A tryptophan on a helix, with a proline right beside it, is the landmark of this site. The target is a muconolactone isomerase domain-containing protein from a Chloroflexota bacterium, possibly just one domain of it, and the binder is a 116-residue nanobody. Every structure and outcome here is computed, and no binding has been measured.

Target sequence: MMLFLVIATPQPARPSDVVVQRRKMWPWAQNILDLGHARSFYGRPGRGMAAVWDVEDNQMLHSYLNQQSEIMPANFQIFPMIDMDVDFVN

Starting nanobody: QVQLQESGGGLVQAGGSLRLSCAASGNITSDDNFGWYRQAPGKEREFVAGIAEGYGKYADSVKGRFTISRDNAKNTVYLQMNSLKPEDTAVYYCAAFIFRELKEYWGQGTQVTVSS

Here is the predicted structure of the unmutated complex.
Amino acid sequence: MMLFLVIATPQPARPSDVVVQRRKMWPWAQNILDLGHARSFYGRPGRGMAAVWDVEDNQMLHSYLNQQSEIMPANFQIFPMIDMDVDFVN
Amino acid sequence: QVQLQESGGGLVQAGGSLRLSCAASGNITSDDNFGWYRQAPGKEREFVAGIAEGYGKYADSVKGRFTISRDNAKNTVYLQMNSLKPEDTAVYYCAAFIFRELKEYWGQGTQVTVSS
């Protein structure tokens, strides 16, 4: 189980030109949340997304980010994380 | 367009094992995710296990006892259930999320009953 913060920056586009792609993101993200492979998805002001992923390994994250780019091409910044609260308690 | 058929349910004694199968028909690819859910009488349906790209996730109540797996050649997802408890008694449902359609499909369910 690995935690990642991923910040997605899509290719520049007029918001009206990508309405269909934005609509496709919601059911995709909800399925991932339901499976527990992400903890949260957030929209970024201007355009883009930020999400906290909870995956088994790098390959799983890679596969999901490929799916995200198939819906809306993007660049990703990927930050590995640890759960500080769990570590402090132990 | 996608149809799911569960099988493998039945009556088993506590401590026993069952393997559930979910056969999928239609256009299934490696991008599609599968899950098992269960609903006991008078309770809400709950997540049991899910699989994406061959990686499984499990509810805490079943970790170490249940294993989800997928045979892509047969378009079939399995739930191996070991060390069964009476609390595992429920109708088990298979669900699939089809990436190309961005849509979720459900099976009809299969009964699992674990006796003392």
């Amino acid at each position: 189980m690995m935690l990642f913060l991923v910040i997605a920056t899509p290719q520049p586009a007029r918001p009206s030109d990508v309405v269909v792609q934005r609509r496709k993101m919601w059911p995709w993200a909800q399925n991932i949340l339901d499976l527990g492979h992400a903890r949260s998805f957030y929209g970024r002001p201007g355009r883009g997304m930020a999400a906290v992923w909870d995956v088994e390994d790098n390959q799983m994250l890679h596969s999901y980010l490929n799916q995200q780019s198939e819906i809306m091409p993007a660049n990703f910044q990927i930050f590995p994380m640890i759960d500080m609260d769990v570590d402090f308690v132990n | 367009q996608v149809q799911l058929q569960e099988s493998g349910g039945g009556l088993v004694q506590a401590g026993g094992s069952l393997r559930l199968s979910c056969a999928a028909s239609g256009n299934i690819t490696s991008d599609d995710n599968f899950g098992w859910y269960r609903q006991a009488p008078g309770k809400e349906r709950e997540f049991v296990a899910g699989i994406a790209e061959g990686y499984g996730k499990y509810a805490d109540s079943v970790k170490g006892r249940f294993t989800i797996s997928r045979d892509n050649a047969k378009n079939t997802v399995y739930l191996q259930m070991n060390s069964l408890k009476p609390e595992d008694t429920a109708v088990y449902y298979c669900a699939a999320f089809i990436f190309r359609e961005l849509k979720e499909y459900w099976g009809q369910g299969t009964q699992v009953t674990v006796s003392s």

Numbering runs sequentially along each chain, with no antibody scheme. At the start, the binder's CDR3 places F97, F99 and L102 around that tryptophan, the target's W28. In CDR1, the binder's N33 hydrogen-bonds to target N31, and the backbone of its D31 to target Q67. In CDR2, the binder's Y55 and K57 face an acidic stretch formed by the target's D54, E56 and D57.

Each mutant carries substitutions in the nanobody and is compared with the incumbent, the best design so far.

## Histidine at 97

What happens with F97→H? It is predicted to be severely damaging. The binder's F97 lies against target P27, W28 and N31, and with histidine the model finds no reliable pose. A smaller, more polar ring probably makes a poor partner for proline and tryptophan.

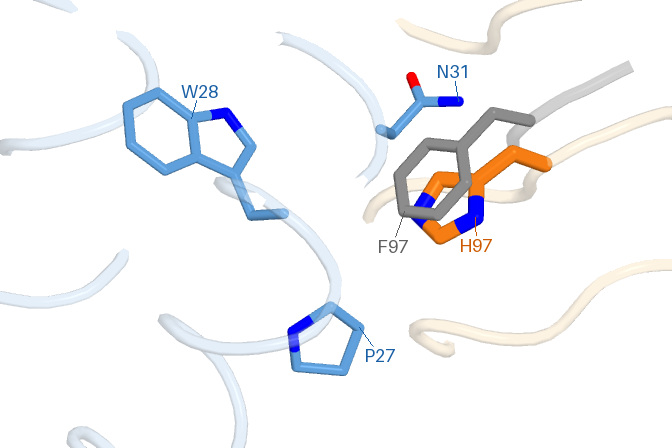
F97→H beside target P27, W28 and N31, with the old side chain gray, the new one orange and target residues blue. The close-ups each come from a single predicted structure, whose polar contacts are dashed; the text counts only contacts that most of the models share.

## Isoleucine at 99

How does F99→I fare? This mutant is a far poorer predicted binder. The binder's F99 spans target W28, Q67, E70 and I71, whereas the isoleucine version cannot be placed with confidence. Isoleucine is hydrophobic too, but may lack the reach and flat face to bridge these helical residues.

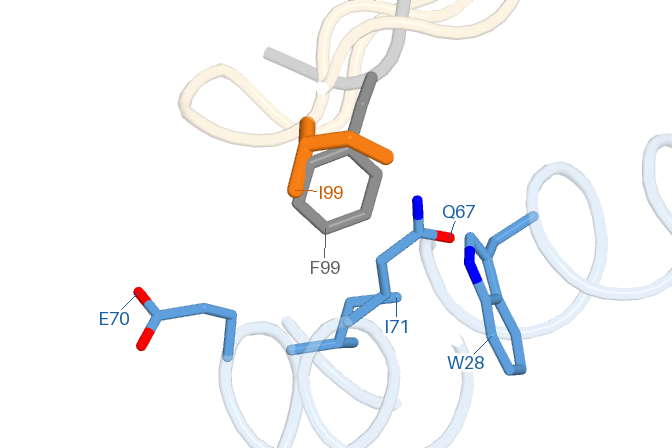
F99→I with target W28, Q67, E70 and I71.

## Alanine at 50

What does a single methyl group, G50→A, do? The mutant is less likely to bind, by the model. This CDR2 glycine only grazes target L35, yet alanine leaves the pose uncertain. So faint a contact does not explain the loss.

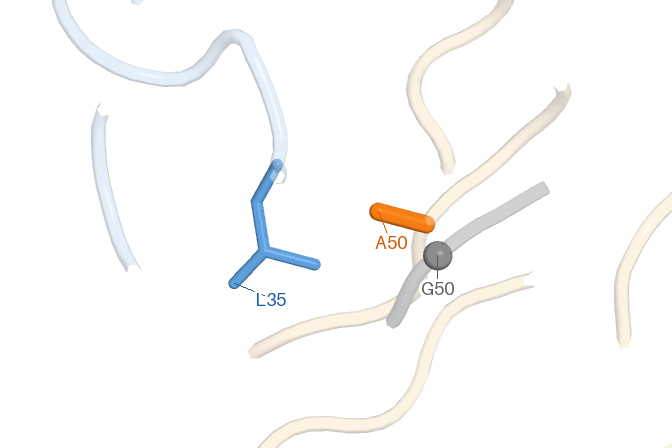
G50→A near target L35.

## Positions 97 and 102

What if F97→W comes with L102→T? The pair is far inferior by the score, and no dependable complex emerges. Tryptophan may crowd target P27, W28 and N31, while threonine offers less nonpolar surface than leucine does to target K24 and W28. Either substitution could be responsible.

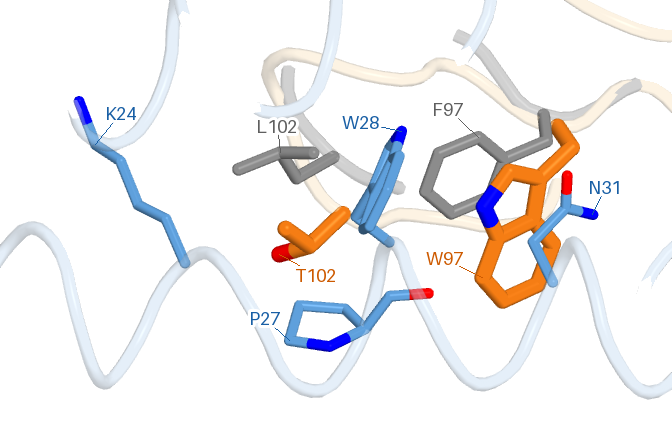
F97→W and L102→T, laid onto the earlier design's pose, with target K24, P27, W28 and N31.

## Positions 55 and 57

How do Y55→R and K57→Q work together? They are predicted to be damaging. The binder's Y55 rests on target E56, D57 and M60 and hydrogen-bonds to D57; its K57 touches target G36 and H37 and forms a salt bridge with D54. Neutral glutamine cannot keep that bridge, but with both changed and the pose in doubt, the blame cannot be divided.

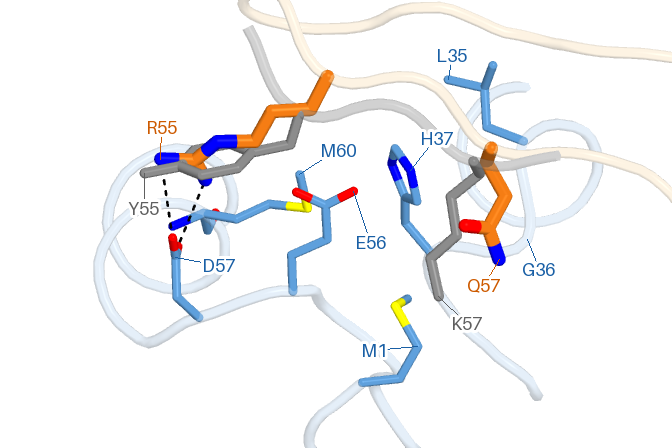
Y55→R and K57→Q among target L35, G36, H37, E56, D57 and M60.

## Lysine at 55

And Y55→K on its own? It is predicted to be tolerated, about level with the incumbent, which stays. Lysine still lies along target E56 and M60, and a salt bridge to target D57 replaces the hydrogen bond. The ring seems dispensable when another side chain can engage that carboxylate.

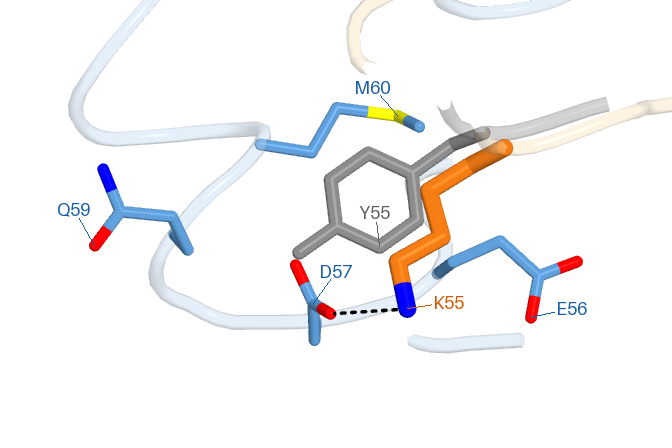
Y55→K with target E56, D57, Q59 and M60.

## Phenylalanine at 55

Where does Y55→F leave the design? Much less likely to bind, by the model, and without a settled pose. Only the hydroxyl that bonds to target D57 has been removed. Taken with the lysine result, this suggests that the polar contact matters more than the ring.

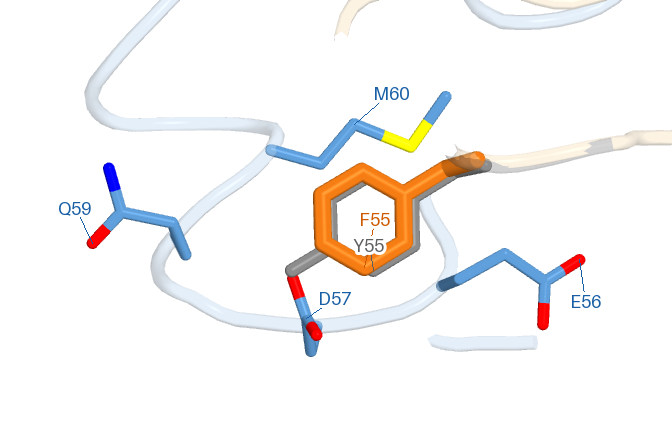
Y55→F with target E56, D57, Q59 and M60.

## Isoleucine at 102

Does swapping isomers, L102→I, make a difference? It is predicted to be advantageous, and this mutant becomes the incumbent. Leucine touches target K24 and W28; isoleucine keeps K24 and trades W28 for P27 and I71. Branching closer to the backbone apparently suits this nonpolar patch.

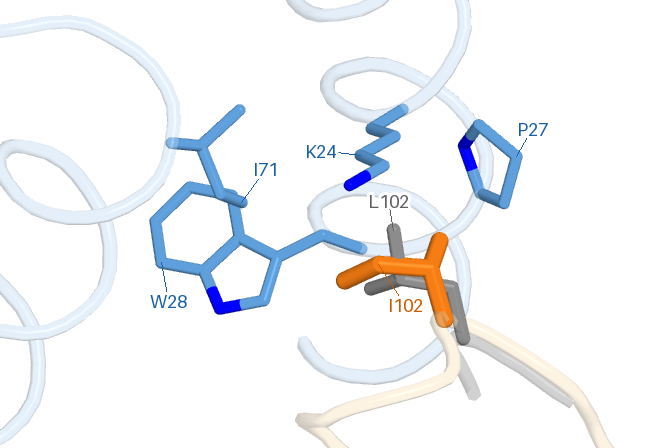
L102→I amid target K24, P27, W28 and I71.

## Methionine at 97

What comes of F97→M? The result is a much poorer predicted binder, with no trustworthy pose. Methionine is nonpolar, but its flexible chain probably cannot reproduce a rigid ring's fit against target P27, W28 and N31.

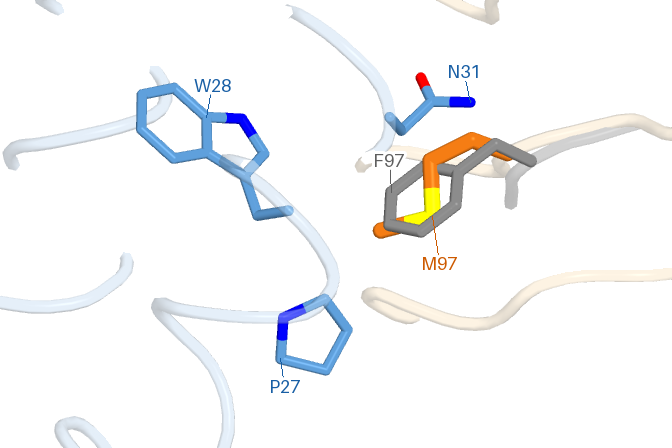
F97→M beside target P27, W28 and N31.

## Positions 50 and 99

How about G50→F with F99→N? The model finds this mutant far less likely to bind and cannot position it reliably. A large ring replaces the glycine near target L35, and a small amide replaces the ring spanning target W28, Q67, E70 and I71. Crowding and lost packing are both plausible.

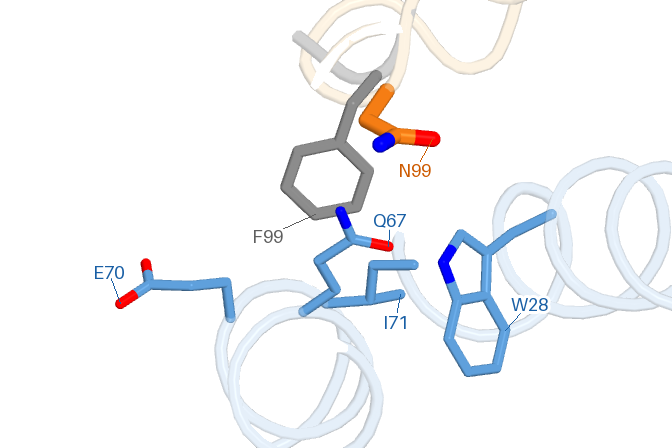
F99→N, laid onto the earlier design's pose, with target W28, Q67, E70 and I71.

## Leucine at 97

What is the effect of F97→L? By the score it is greatly inferior, and the docking becomes uncertain. Like histidine and methionine, leucine fails to stand in against target P27, W28 and N31, which points to a need for phenylalanine's shape as well as its hydrophobicity.

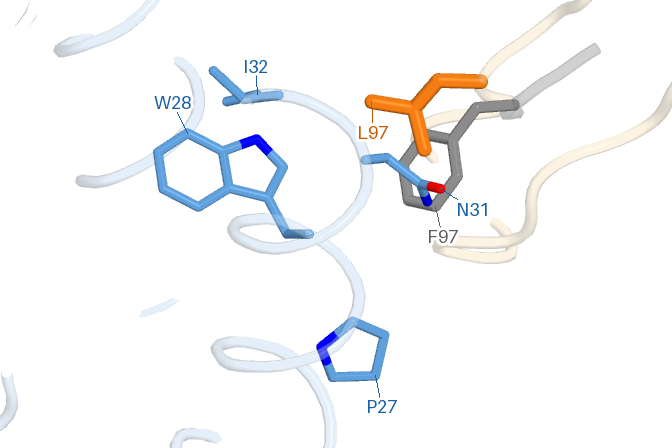
F97→L with target P27, W28, N31 and I32.

## Positions 34 and 55

What follows when F34→M accompanies Y55→F? The combination is predicted to be heavily damaging, with no convincing pose. The binder's F34, in CDR1, merely brushes target L35, while its Y55 again loses the hydroxyl for target D57. Since Y55→F alone is already very costly, we learn little about methionine.

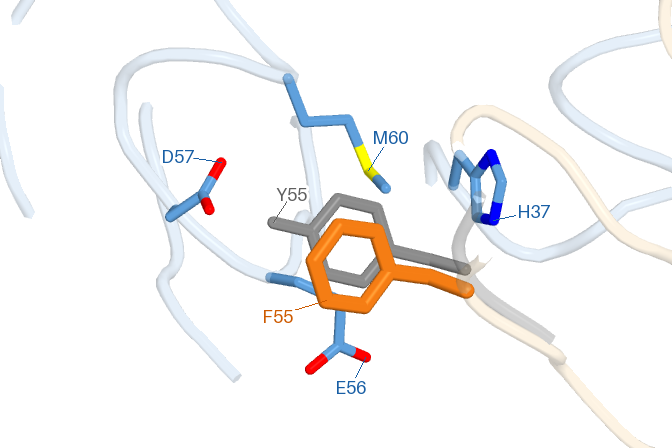
Y55→F with target H37, E56, D57 and M60.

## Arginine at 57

What changes with K57→R? The mutant is a better predicted binder and takes over as incumbent, carrying I102 along. Lysine already has a salt bridge to target D54 and a hydrogen bond to the backbone of target G36. Arginine keeps both, adding a salt bridge to target E56 and a bond to D54's backbone. Its packing shifts from target L35, G36 and H37 to M1 and H37. The broad guanidinium group likely helps by serving several acceptors at once.

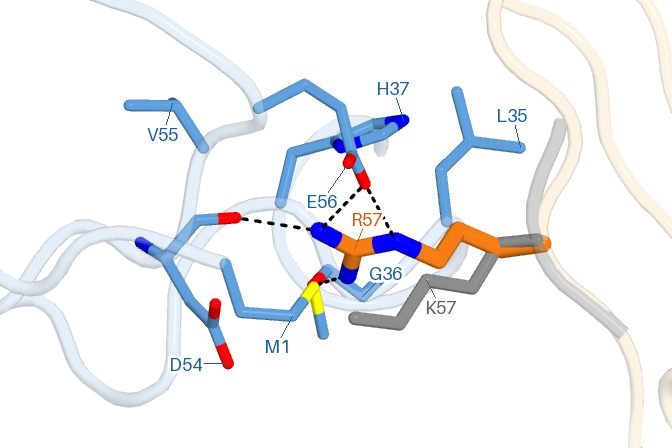
K57→R among target M1, L35, G36, H37, D54, V55 and E56.

## Tyrosine at 99

How is an added hydroxyl, F99→Y, received? It makes the design far less likely to bind, by the model, and the pose is no longer secure. The ring's berth among target W28, Q67, E70 and I71 may have no room for the oxygen, or may bury it without a suitable partner.

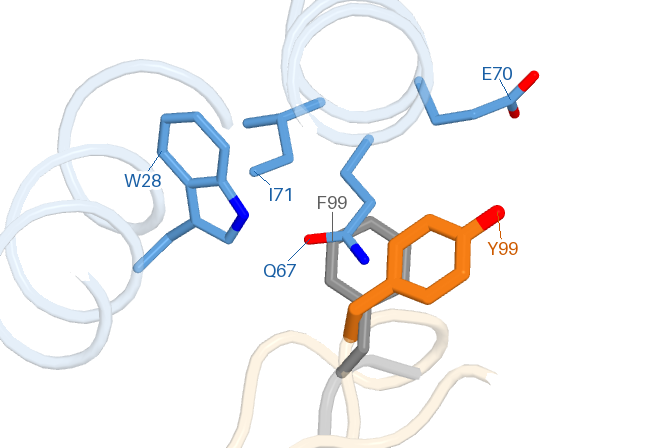
F99→Y with target W28, Q67, E70 and I71.

## Positions 34 and 102

What do F34→L and I102→R produce? A markedly poorer predicted binder, whose placement is unresolved. Arginine would bring positive charge beside target K24, where isoleucine also packs against P27 and I71. That looks unfavorable, but losing the binder's F34, despite its marginal contact with target L35, could also contribute.

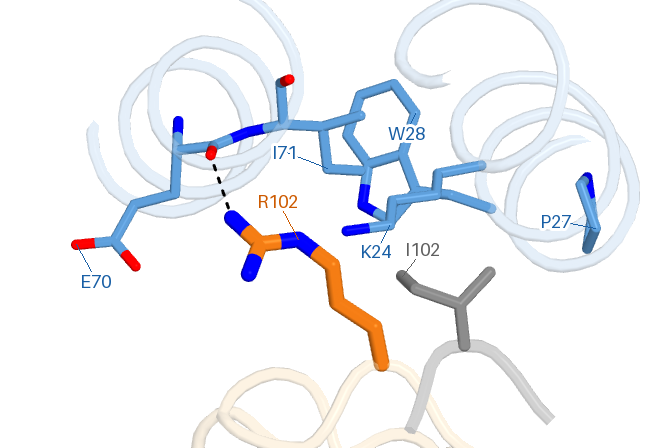
I102→R with target K24, P27, W28, E70 and I71.

## Positions 51 and 53

What about two tryptophans in CDR2, I51→W and E53→W? This mutant is far superior by the score, and both join I102 and R57 in the new incumbent. The binder's E53 touches target M60 and hydrogen-bonds to S63; W53 gives up that bond but spreads across the helix, covering M60, S63, Y64 and Q67. The backbone of binder D31 also regains its starting hydrogen bond to target Q67.

The binder's residue 51 just skims target L35 before and after. The wider packing of W53 is therefore the likelier explanation, though neither substitution is tested alone.

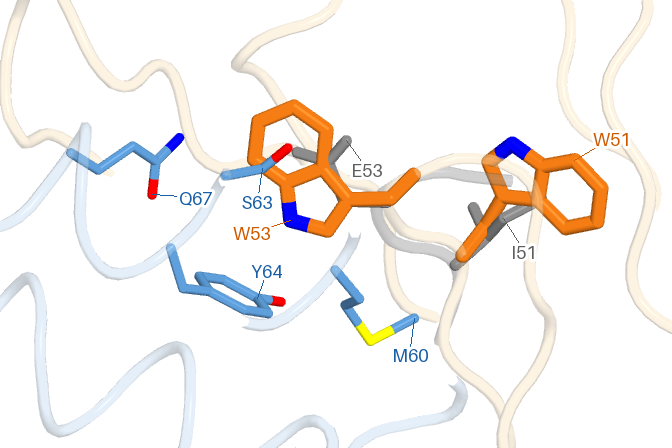
E53→W and I51→W with target M60, S63, Y64 and Q67.

## Positions 55 and 102

On this background, how do Y55→F and I102→L perform? The mutant is inferior by the score, though it holds a pose. The binder's F55 still packs on target E56, D57 and M60, but without the hydrogen bond. Its L102 keeps target K24 and I71 and exchanges P27 for W28. Both shifts agree with the earlier single substitutions, but their shares here are unknown.

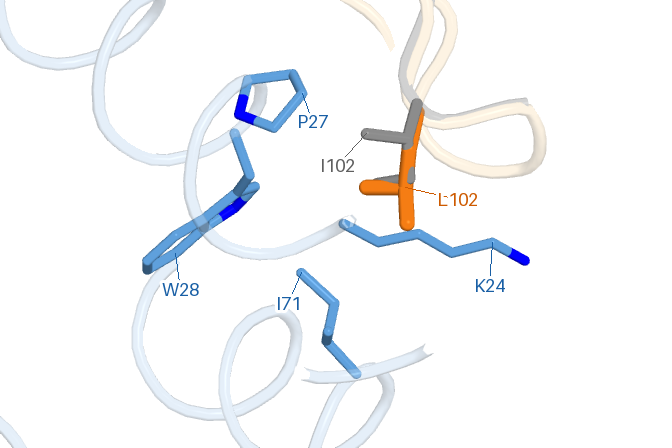
I102→L amid target K24, P27, W28 and I71.

## Lysine at 56

What does G56→K do? It is predicted to be very damaging, and no firm pose remains. The binder's G56 has no steady contact with the target, so contacts offer no explanation. Glycine may permit a backbone shape that positions its neighbors Y55 and R57.

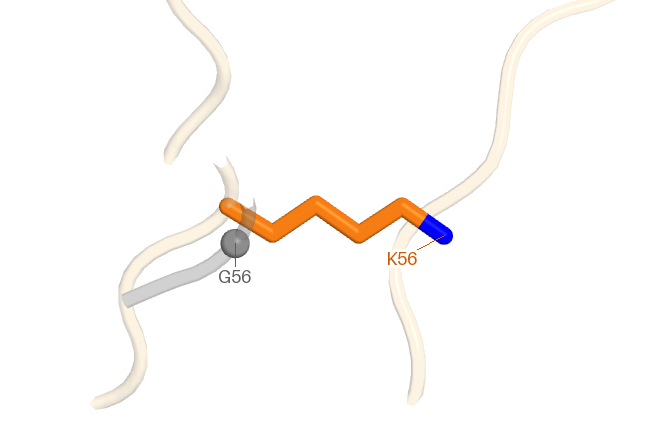
G56→K, with no target residue close enough to be drawn.

## What the target wants

The best design overall combines I51→W, E53→W, K57→R and L102→I. It is a far better predicted binder than the start, with a confidently modelled interface.

Its sequence: QVQLQESGGGLVQAGGSLRLSCAASGNITSDDNFGWYRQAPGKEREFVAGWAWGYGRYADSVKGRFTISRDNAKNTVYLQMNSLKPEDTAVYYCAAFIFREIKEYWGQGTQVTVSS

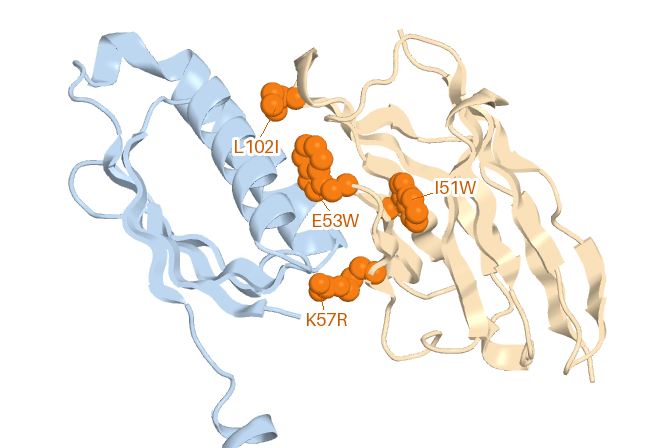
The whole final complex, with the target pale blue, the binder pale orange and side chains that differ from the start as orange spheres.

Around the target's W28, the predictions favor phenylalanine at binder positions 97 and 99 over every alternative tried, including other aromatics. At 102 they favor isoleucine, set against target K24, P27 and I71.

Along the target's acidic stretch, they favor hydrogen-bond donors and positive charge: tyrosine or lysine at binder position 55 for target D57, and arginine at 57 for target D54 and E56. The helix from target M60 to Q67 appears to welcome a broad aromatic at binder position 53, a result seen only together with W51.

The binder's D31 and N33 retain their hydrogen bonds, and its framework F47 packs on target D34 and L35, but none of these is varied. Nor is its E104, which sits near the like-charged target D34.

The predictions argue against disturbing either CDR3 phenylalanine, removing the polar tip at binder position 55, or replacing the binder's glycines at 50 and 56, which seem to matter despite hardly meeting the target.